Nanobody design against a YafQ family toxin

The target is a YafQ family toxin from Pseudomonadota, the toxic partner in a type II toxin-antitoxin system. The site takes in its N-terminal strand, the helix just after it, and one face of a later helix.

Target sequence: MRTIKRSSQFKTDYKRELKGSHAKTLDADLRAAITLLASDSQLPEHYREHALTRNWGAAGDIHIHPDLVLIYAKPVDKGKGHKDLQILRLERIGSHSDLKL

The starting binder is a 125-residue nanobody: QVQLVESGGGSVQAGGSLRLSCAASGYTSGIFAYGWFRQAPGKEREGVAALLVASRNTYYADSVKGRFTVSLDNAKNTVYLQMNSLKPEDTALYYCAALKWNDDPDDDEWGYAYWGQGTQVTVSA

Predicted complex (target, then binder):
Amino acid sequence: MRTIKRSSQFKTDYKRELKGSHAKTLDADLRAAITLLASDSQLPEHYREHALTRNWGAAGDIHIHPDLVLIYAKPVDKGKGHKDLQILRLERIGSHSDLKL
Amino acid sequence: QVQLVESGGGSVQAGGSLRLSCAASGYTSGIFAYGWFRQAPGKEREGVAALLVASRNTYYADSVKGRFTVSLDNAKNTVYLQMNSLKPEDTALYYCAALKWNDDPDDDEWGYAYWGQGTQVTVSA
């Protein structure tokens, strides 16, 4: 189980999506997606996960809805011994248009 | 703030069953997911099962699908792992984990992971 961190841009994106067409289901959908990503679980096929070939590093995206994309990274945090320092970083969330995909 | 205590580990012969328990205590409001993880000697820790608290949806690693079942007793704040048809390959230290939501809109940490101490499962041929 990874600790969940978010980028500054994700915070802005999230506030925008709270006012968008997915607002009513956003938190439930995010919690489900985050749980699967944070546990390194196999993702449902409808998420249509892609390795982001444009991103350098261990980044990916999933489609929570056809036009609601979550961009994430799973960097290795080489912290101190007894802690689980594995993280899931939420980088962006939004439509293909908002994320310029 | 959240303590997780595993129990129910032990030794069993192949084909046997065990039931692991994970009791959550402390500030448990805001836990939205539980997971079971395991680590065998010389291997990396791996996810075994996960459960969403609100929907009760469950997810399993392919290696345990159909043999293991995760469940939640809400009244006891206790998550279980029923392990059936155990194999020697299931021998590991088993950990419970939880994700708790962080409500602070300015915090970079959005979800905290809490871990138990682990309980040993040993499956002999």
């Amino acid at each position: 189980m990874r600790t969940i961190k978010r980028s500054s841009q994700f915070k802005t994106d999230y506030k925008r999506e709270l006012k968008g067409s997915h607002a009513k289901t956003l938190d439930a959908d995010l919690r489900a997606a985050i749980t699967l990503l944070a546990s390194d679980s196999q993702l449902p096929e409808h998420y249509r996960e892609h390795a982001l070939t444009r991103n350098w590093g261990a980044a990916g995206d999933i489609h929570i809805h056809p036009d609601l994309v979550l961009i994430y990274a799973k960097p290795v945090d080489k912290g101190k011994g007894h802690k689980d320092l594995q993280i899931l970083r939420l980088e962006r969330i939004g439509s293909h248009s908002d994320l310029k995909l | 703030q959240v303590q997780l205590v595993e129990s129910g580990g032990g030794s069993v012969q192949a084909g046997g069953s065990l039931r692991l328990s994970c009791a959550a205590s402390g500030y448990t409001s805001g836990i939205f997911a539980y997971g079971w993880f395991r680590q065998a000697p010389g291997k990396e820790r791996e996810g075994v099962a996960a459960l969403l608290v609100a929907s009760r949806n469950t997810y399993y690693a392919d290696s345990v699908k159909g043999r293991f079942t995760v469940s939640l007793d809400n009244a006891k704040n206790t998550v279980y792992l029923q392990m059936n048809s155990l194999k020697p390959e299931d021998t590991a230290l088993y950990y419970c984990a939880a994700l708790k939501w962080n409500d602070d809109p300015d915090d970079d940490e959005w979800g905290y992971a809490y871990w138990g101490q682990g309980t040993q499962v040993t499956v002999s041929a």

Residues are numbered sequentially along each chain, not by an antibody scheme. All structures and outcomes here come from computation, and none from experiment. Each trial makes one or more replacements in the incumbent, the best design so far, and is compared with it.

Trial 1 is D108→F/G111→E, both in CDR3. Binder D108 pairs its backbone with that of target R6 and forms a salt bridge with target K11, while binder G111 pairs backbones with target I4. What the two replacements do, basically, is cut predicted binding sharply. F108 only grazes R6 and K11. E111 keeps the I4 bond and gains a salt bridge to R6, but the loop shifts: binder E109 now pairs with R6, and binder D104, P105 and D107 lose their backbone hydrogen bonds to it. The rearrangement probably costs more than the new salt bridge returns, though neither replacement can be blamed alone.

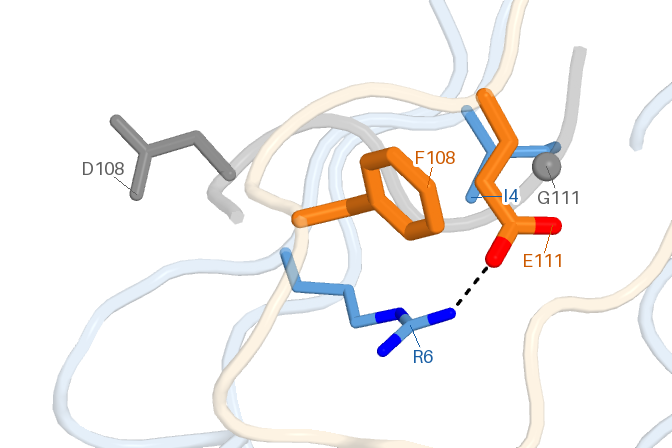
D108→F/G111→E near target I4 and R6, with the old binder laid onto the new pose; old side chains are gray, new ones orange and target residues blue. Dashes in these pictures mark polar contacts in a single prediction; only those that persist from model to model count as bonds in the text.

Trial 2 is G111→Y alone, at the glycine that hydrogen-bonds to the backbone of target I4. In this variant, predicted recognition of the target is far poorer. The model finds no dependable placement for the binder, so there are no new contacts to read. Glycine fits tight spaces and adopts backbone angles that other residues resist, and a tyrosine may simply not fit this close to the target strand.

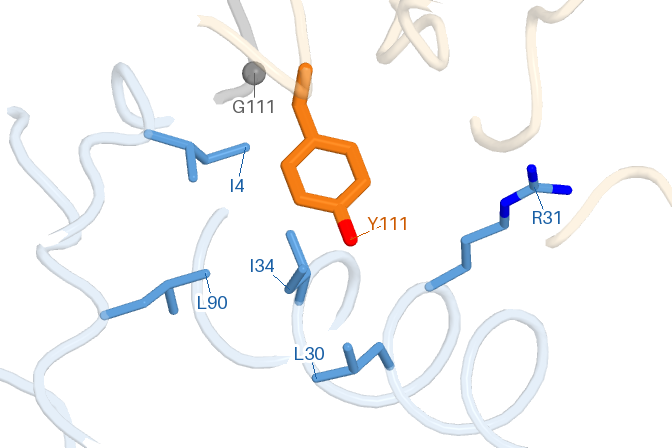
G111→Y with target I4, L30, R31, I34 and L90.

Trial 3 is D106→N in CDR3, where the aspartate makes a backbone hydrogen bond to target K11. After the replacement, the binder is expected to hold the target about as tightly as the incumbent does. N106 makes the same bond. Asparagine is close to aspartate in shape, so the negative charge seems dispensable here. The incumbent stays.

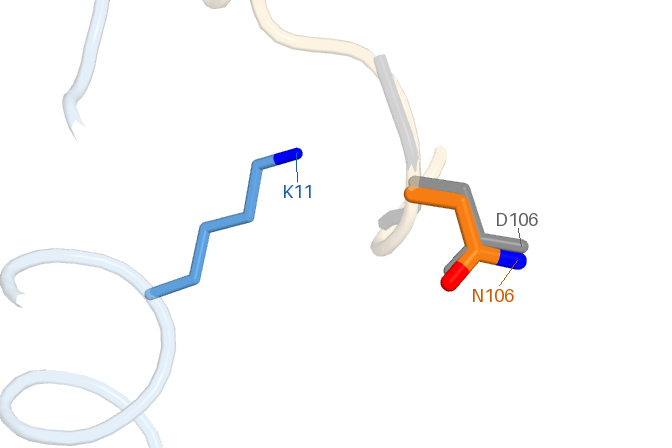
D106→N beside target K11.

Trial 4 is D107→S, at the next CDR3 residue, whose backbone hydrogen-bonds to target R6. On the prediction, I'd call it a winner for binding the target. S107 keeps that bond, so the contacts do not explain the gain. A small neutral side chain might ease the crowding of negative charge in this very acidic loop. D107→S is carried forward.

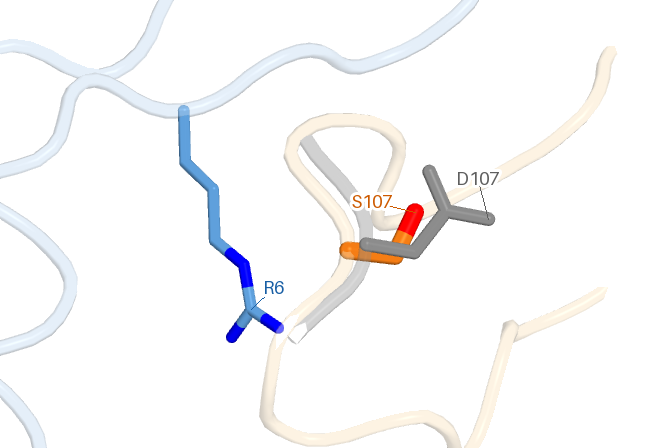
D107→S beside target R6.

Trial 5 is A33→H/G111→I. Binder A33, in CDR1, rests against T35 on the target's later helix, and G111 pairs with target I4. Computationally, this binder compares very unfavorably with the incumbent. Its position on the target is uncertain. Both replacements put bulk where there was almost none. The tyrosine result makes position 111 a suspect, and the effect of H33 cannot be separated out.

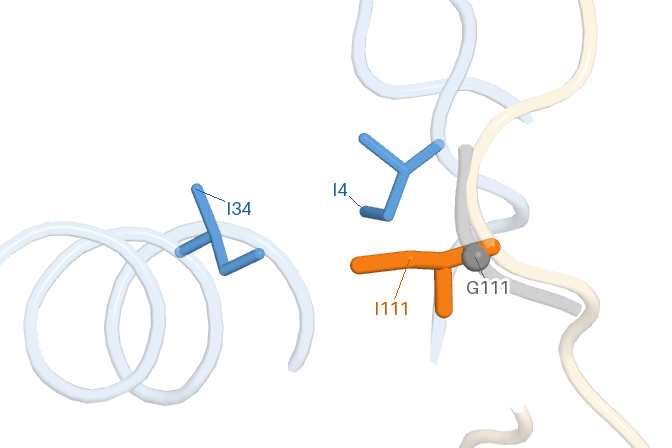
G111→I with target I4 and I34.

Trial 6 is W110→E in CDR3. The tryptophan pairs backbones with target I4, and it lies against target R6, F10, Y14, L30, I34 and L90. Compared with the incumbent, the replacement is predicted to reduce affinity. E110 touches only target K5, and the I4 bond is gone. Binder P105 and S107 also lose their bonds to R6, and binder E109 comes off K5. The large ring probably anchors the loop in a mostly hydrophobic pocket, which a charged glutamate cannot fill.

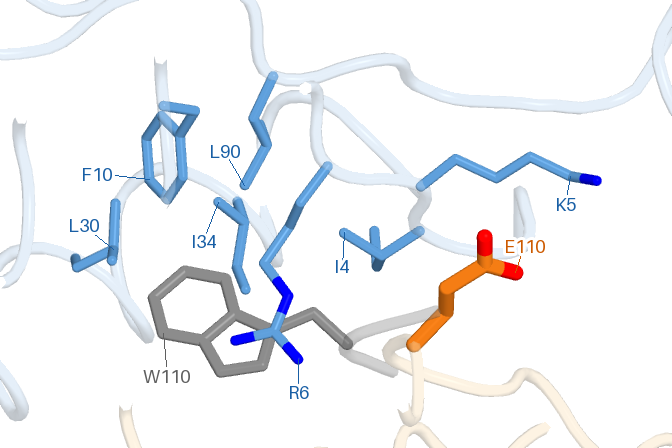
W110→E with target I4, K5, R6, F10, L30, I34 and L90.

Trial 7 is S107→F, at the serine whose backbone bonds to target R6. The replacement lowers predicted binding a great deal. F107 still makes the bond, so again the contacts give no explanation. With serine ahead of aspartate and phenylalanine far behind serine, the position seems to prefer a small side chain, perhaps because of how the loop folds there.

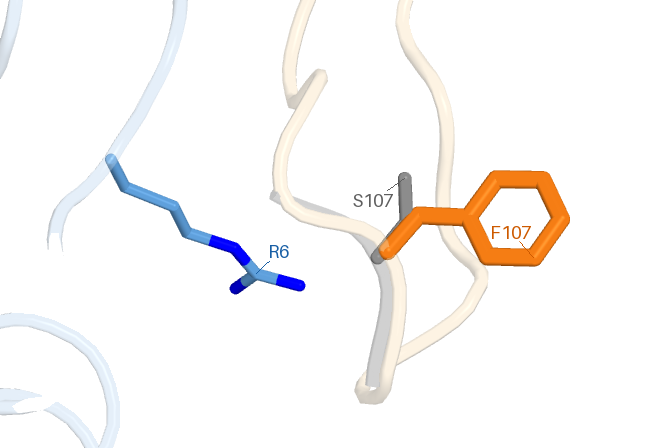
S107→F beside target R6.

Trial 8 is Y59→F in CDR2, where the tyrosine leans on target L36. Modelled recognition of the target is intact in this variant. F59 leans on L36 too, suggesting that the ring supplies the contact and the hydroxyl adds little. The incumbent keeps Y59.

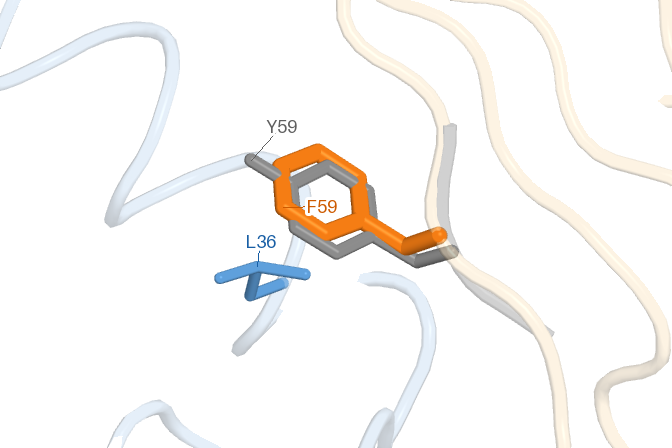
Y59→F beside target L36.

Trial 9 is L52→F/D104→E. Binder L52, in CDR2, sits against target A32 and T35, and binder D104, in CDR3, makes a backbone hydrogen bond to target R6. After these replacements, the binder is predicted to hold the target much more loosely than the incumbent does. E104 keeps its bond, while F52 leaves A32 and T35 and touches target R31 instead. The ring may be too large for the leucine's seat on the helix, but the longer side chain at 104 could also contribute.

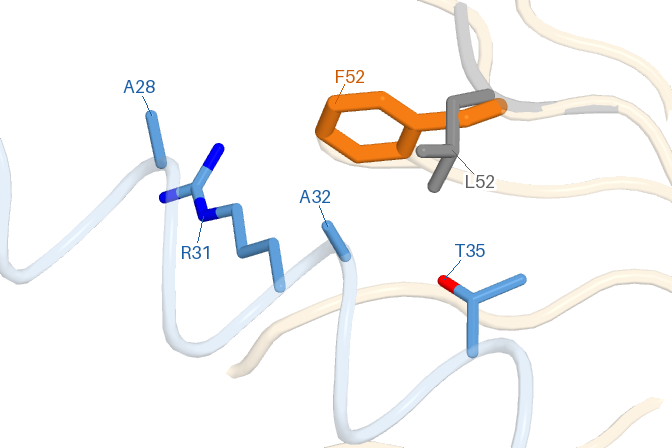
L52→F with target A28, R31, A32 and T35.

Trial 10 is L99→Y/E109→Y, both in CDR3. Binder L99 contacts target M1, and binder E109 lies along target K5. I'd call the pair a heavy loser for predicted binding. No reliable complex emerges. L99 is one of several binder residues gathered around M1, with F37, A97, A113 and W115, so a tyrosine could overfill that space. Y109 may be responsible as well or instead.

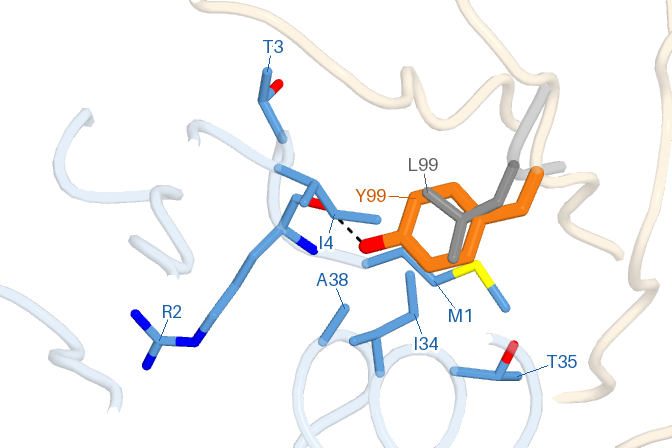
L99→Y with target M1, R2, T3, I4, I34, T35 and A38.

Trial 11 is G111→N, again at the backbone partner of target I4. Computationally, the binder carrying it binds far less favorably than the incumbent. The model cannot settle on how it docks. A modest polar side chain fares badly on its own, as the large aromatic one does, which suggests that the position needs glycine's lack of a side chain or its backbone freedom.

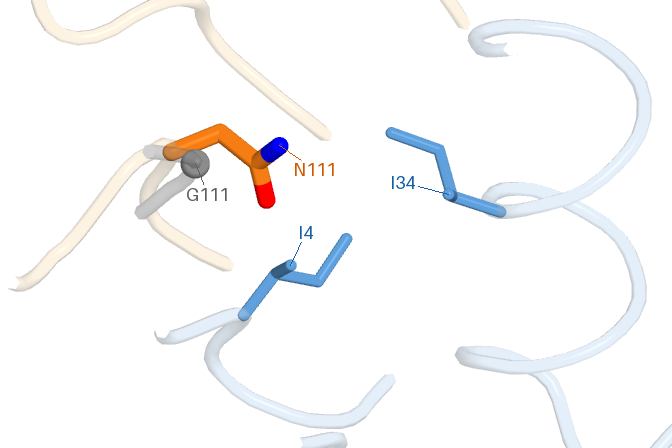
G111→N with target I4 and I34.

Trial 12 is D106→R, at the aspartate whose backbone bonds to target K11. It is predicted to weaken affinity relative to the incumbent. R106 retains the bond. Since neutral asparagine is tolerated, the likely trouble is the added positive charge near K11, or arginine's length, more than the loss of the acid.

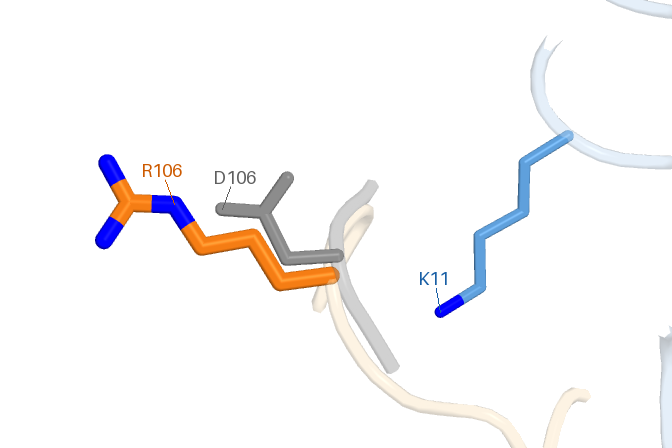
D106→R beside target K11.

Trial 13 is E109→L/Y112→K, both in CDR3. Binder E109 lies along target K5, and binder Y112 just brushes target T3. What this pair does is boost predicted binding. L109 makes only light contact with T3, I4 and K5, K112 stays at the edge of T3, and binder P105 loses its bond to target R6. These contacts do not account for the improvement, and the credit cannot be divided between the replacements. Both are carried forward.

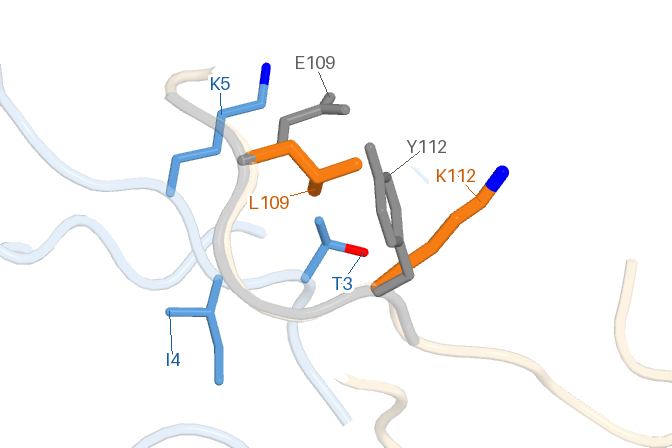
E109→L/Y112→K with target T3, I4 and K5.

Trial 14 is L109→N, at the leucine that skims target T3, I4 and K5. In this variant, computed recognition of the target is poorer. N109 gains a hydrogen bond to K5 and the P105 bond to R6 returns, but binder W101 loses contact with target I34. Leucine thus beats asparagine here, perhaps because it suits a strand-like backbone better, while an exposed hydrogen bond must compete with water. The incumbent keeps L109.

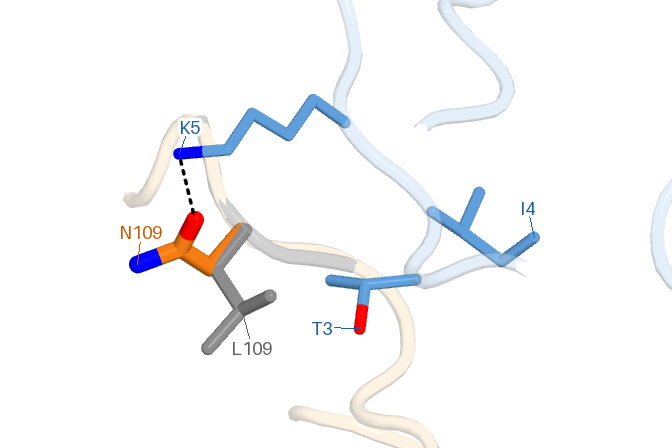
L109→N with target T3, I4 and K5.

Trial 15 is L52→E in CDR2, where the leucine now touches target R31, A32 and T35. With it, the binder's predicted hold on the target is about the same as the incumbent's. E52 still touches R31 and T35 and adds a salt bridge to R31, but leaves A32. Binder Y59 picks up T35, and the P105 bond to R6 reappears. The polar gains plausibly just offset the lost hydrophobic contact, and L52 stays.

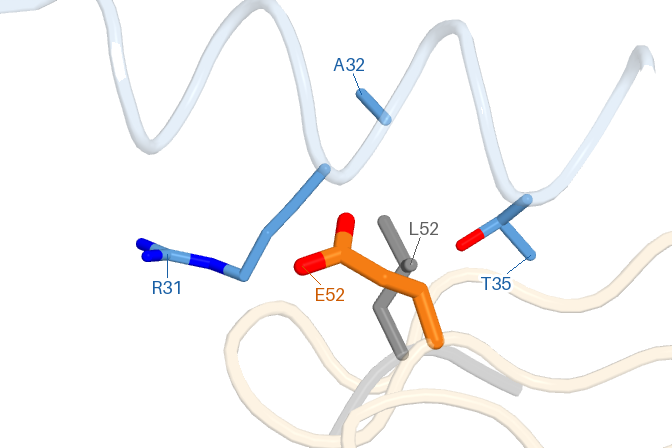
L52→E with target R31, A32 and T35.

Trial 16 is W101→F in CDR3, where the tryptophan lies against target R31 and I34. Going by the prediction, I'd call it a winner for binding. F101 hardly reaches R31, but binder W110 now contacts both R31 and I34 while giving up target F10 and L30. Binder P105 regains its bond to R6, and binder F32 loses contact with I34. The smaller ring may leave W110 room to settle against the helix. W101→F is carried forward.

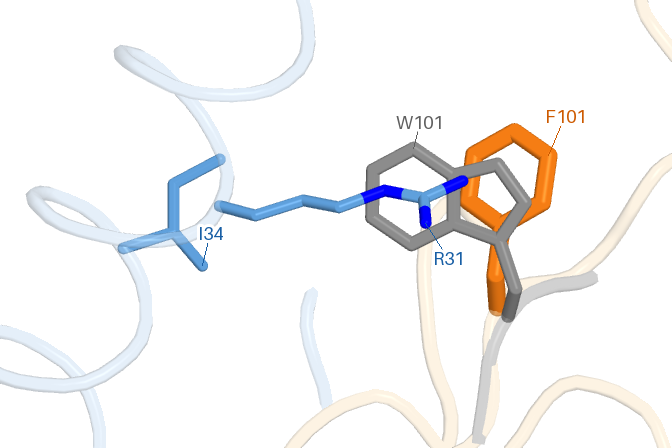
W101→F with target R31 and I34.

The best design overall carries W101→F/D107→S/E109→L/Y112→K. It is predicted to bind far better than the starting nanobody, and its interface is modelled with confidence.

Final sequence: QVQLVESGGGSVQAGGSLRLSCAASGYTSGIFAYGWFRQAPGKEREGVAALLVASRNTYYADSVKGRFTVSLDNAKNTVYLQMNSLKPEDTALYYCAALKFNDDPDSDLWGKAYWGQGTQVTVSA

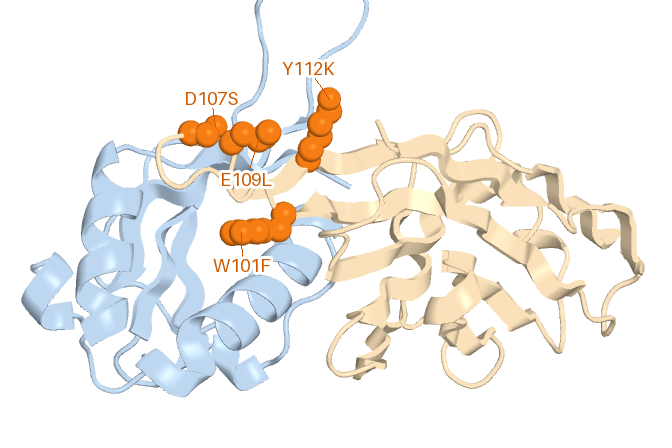
The final complex, with the target pale blue, the binder pale orange and the side chains that differ from the start as orange spheres.

The predictions favor a binder whose CDR3 grips the target's N-terminal strand through backbone hydrogen bonds. Binder W110 and G111 pair with target I4, D108 pairs with R6, and the backbone of positions 104 to 107 holds R6 and K11. Position 111 should stay glycine, and 110 should keep its large hydrophobic ring against target I4, R6, R31, I34 and L90. Around them, the models prefer a small serine at 107, leucine over asparagine at 109 (with lysine at 112), phenylalanine over tryptophan at 101, and aspartate or asparagine at 106.

Elsewhere, binder F37, A97, L99, A113 and W115 enclose target M1, while F32, A33, L52 and Y59 cover the helix from target R31 to L36. Either tyrosine or phenylalanine serves at 59, and either leucine or glutamate at 52. The predictions argue against any side chain at 111, glutamate at 110, bulk at 107 and arginine at 106. Larger residues at 33, 52, 99, 104 and 108 appear only in poorly performing pairs, so they are suspect but not individually ruled out. Although the site is rich in positive charge, an extra salt bridge or hydrogen bond to it is not enough by itself to improve predicted binding.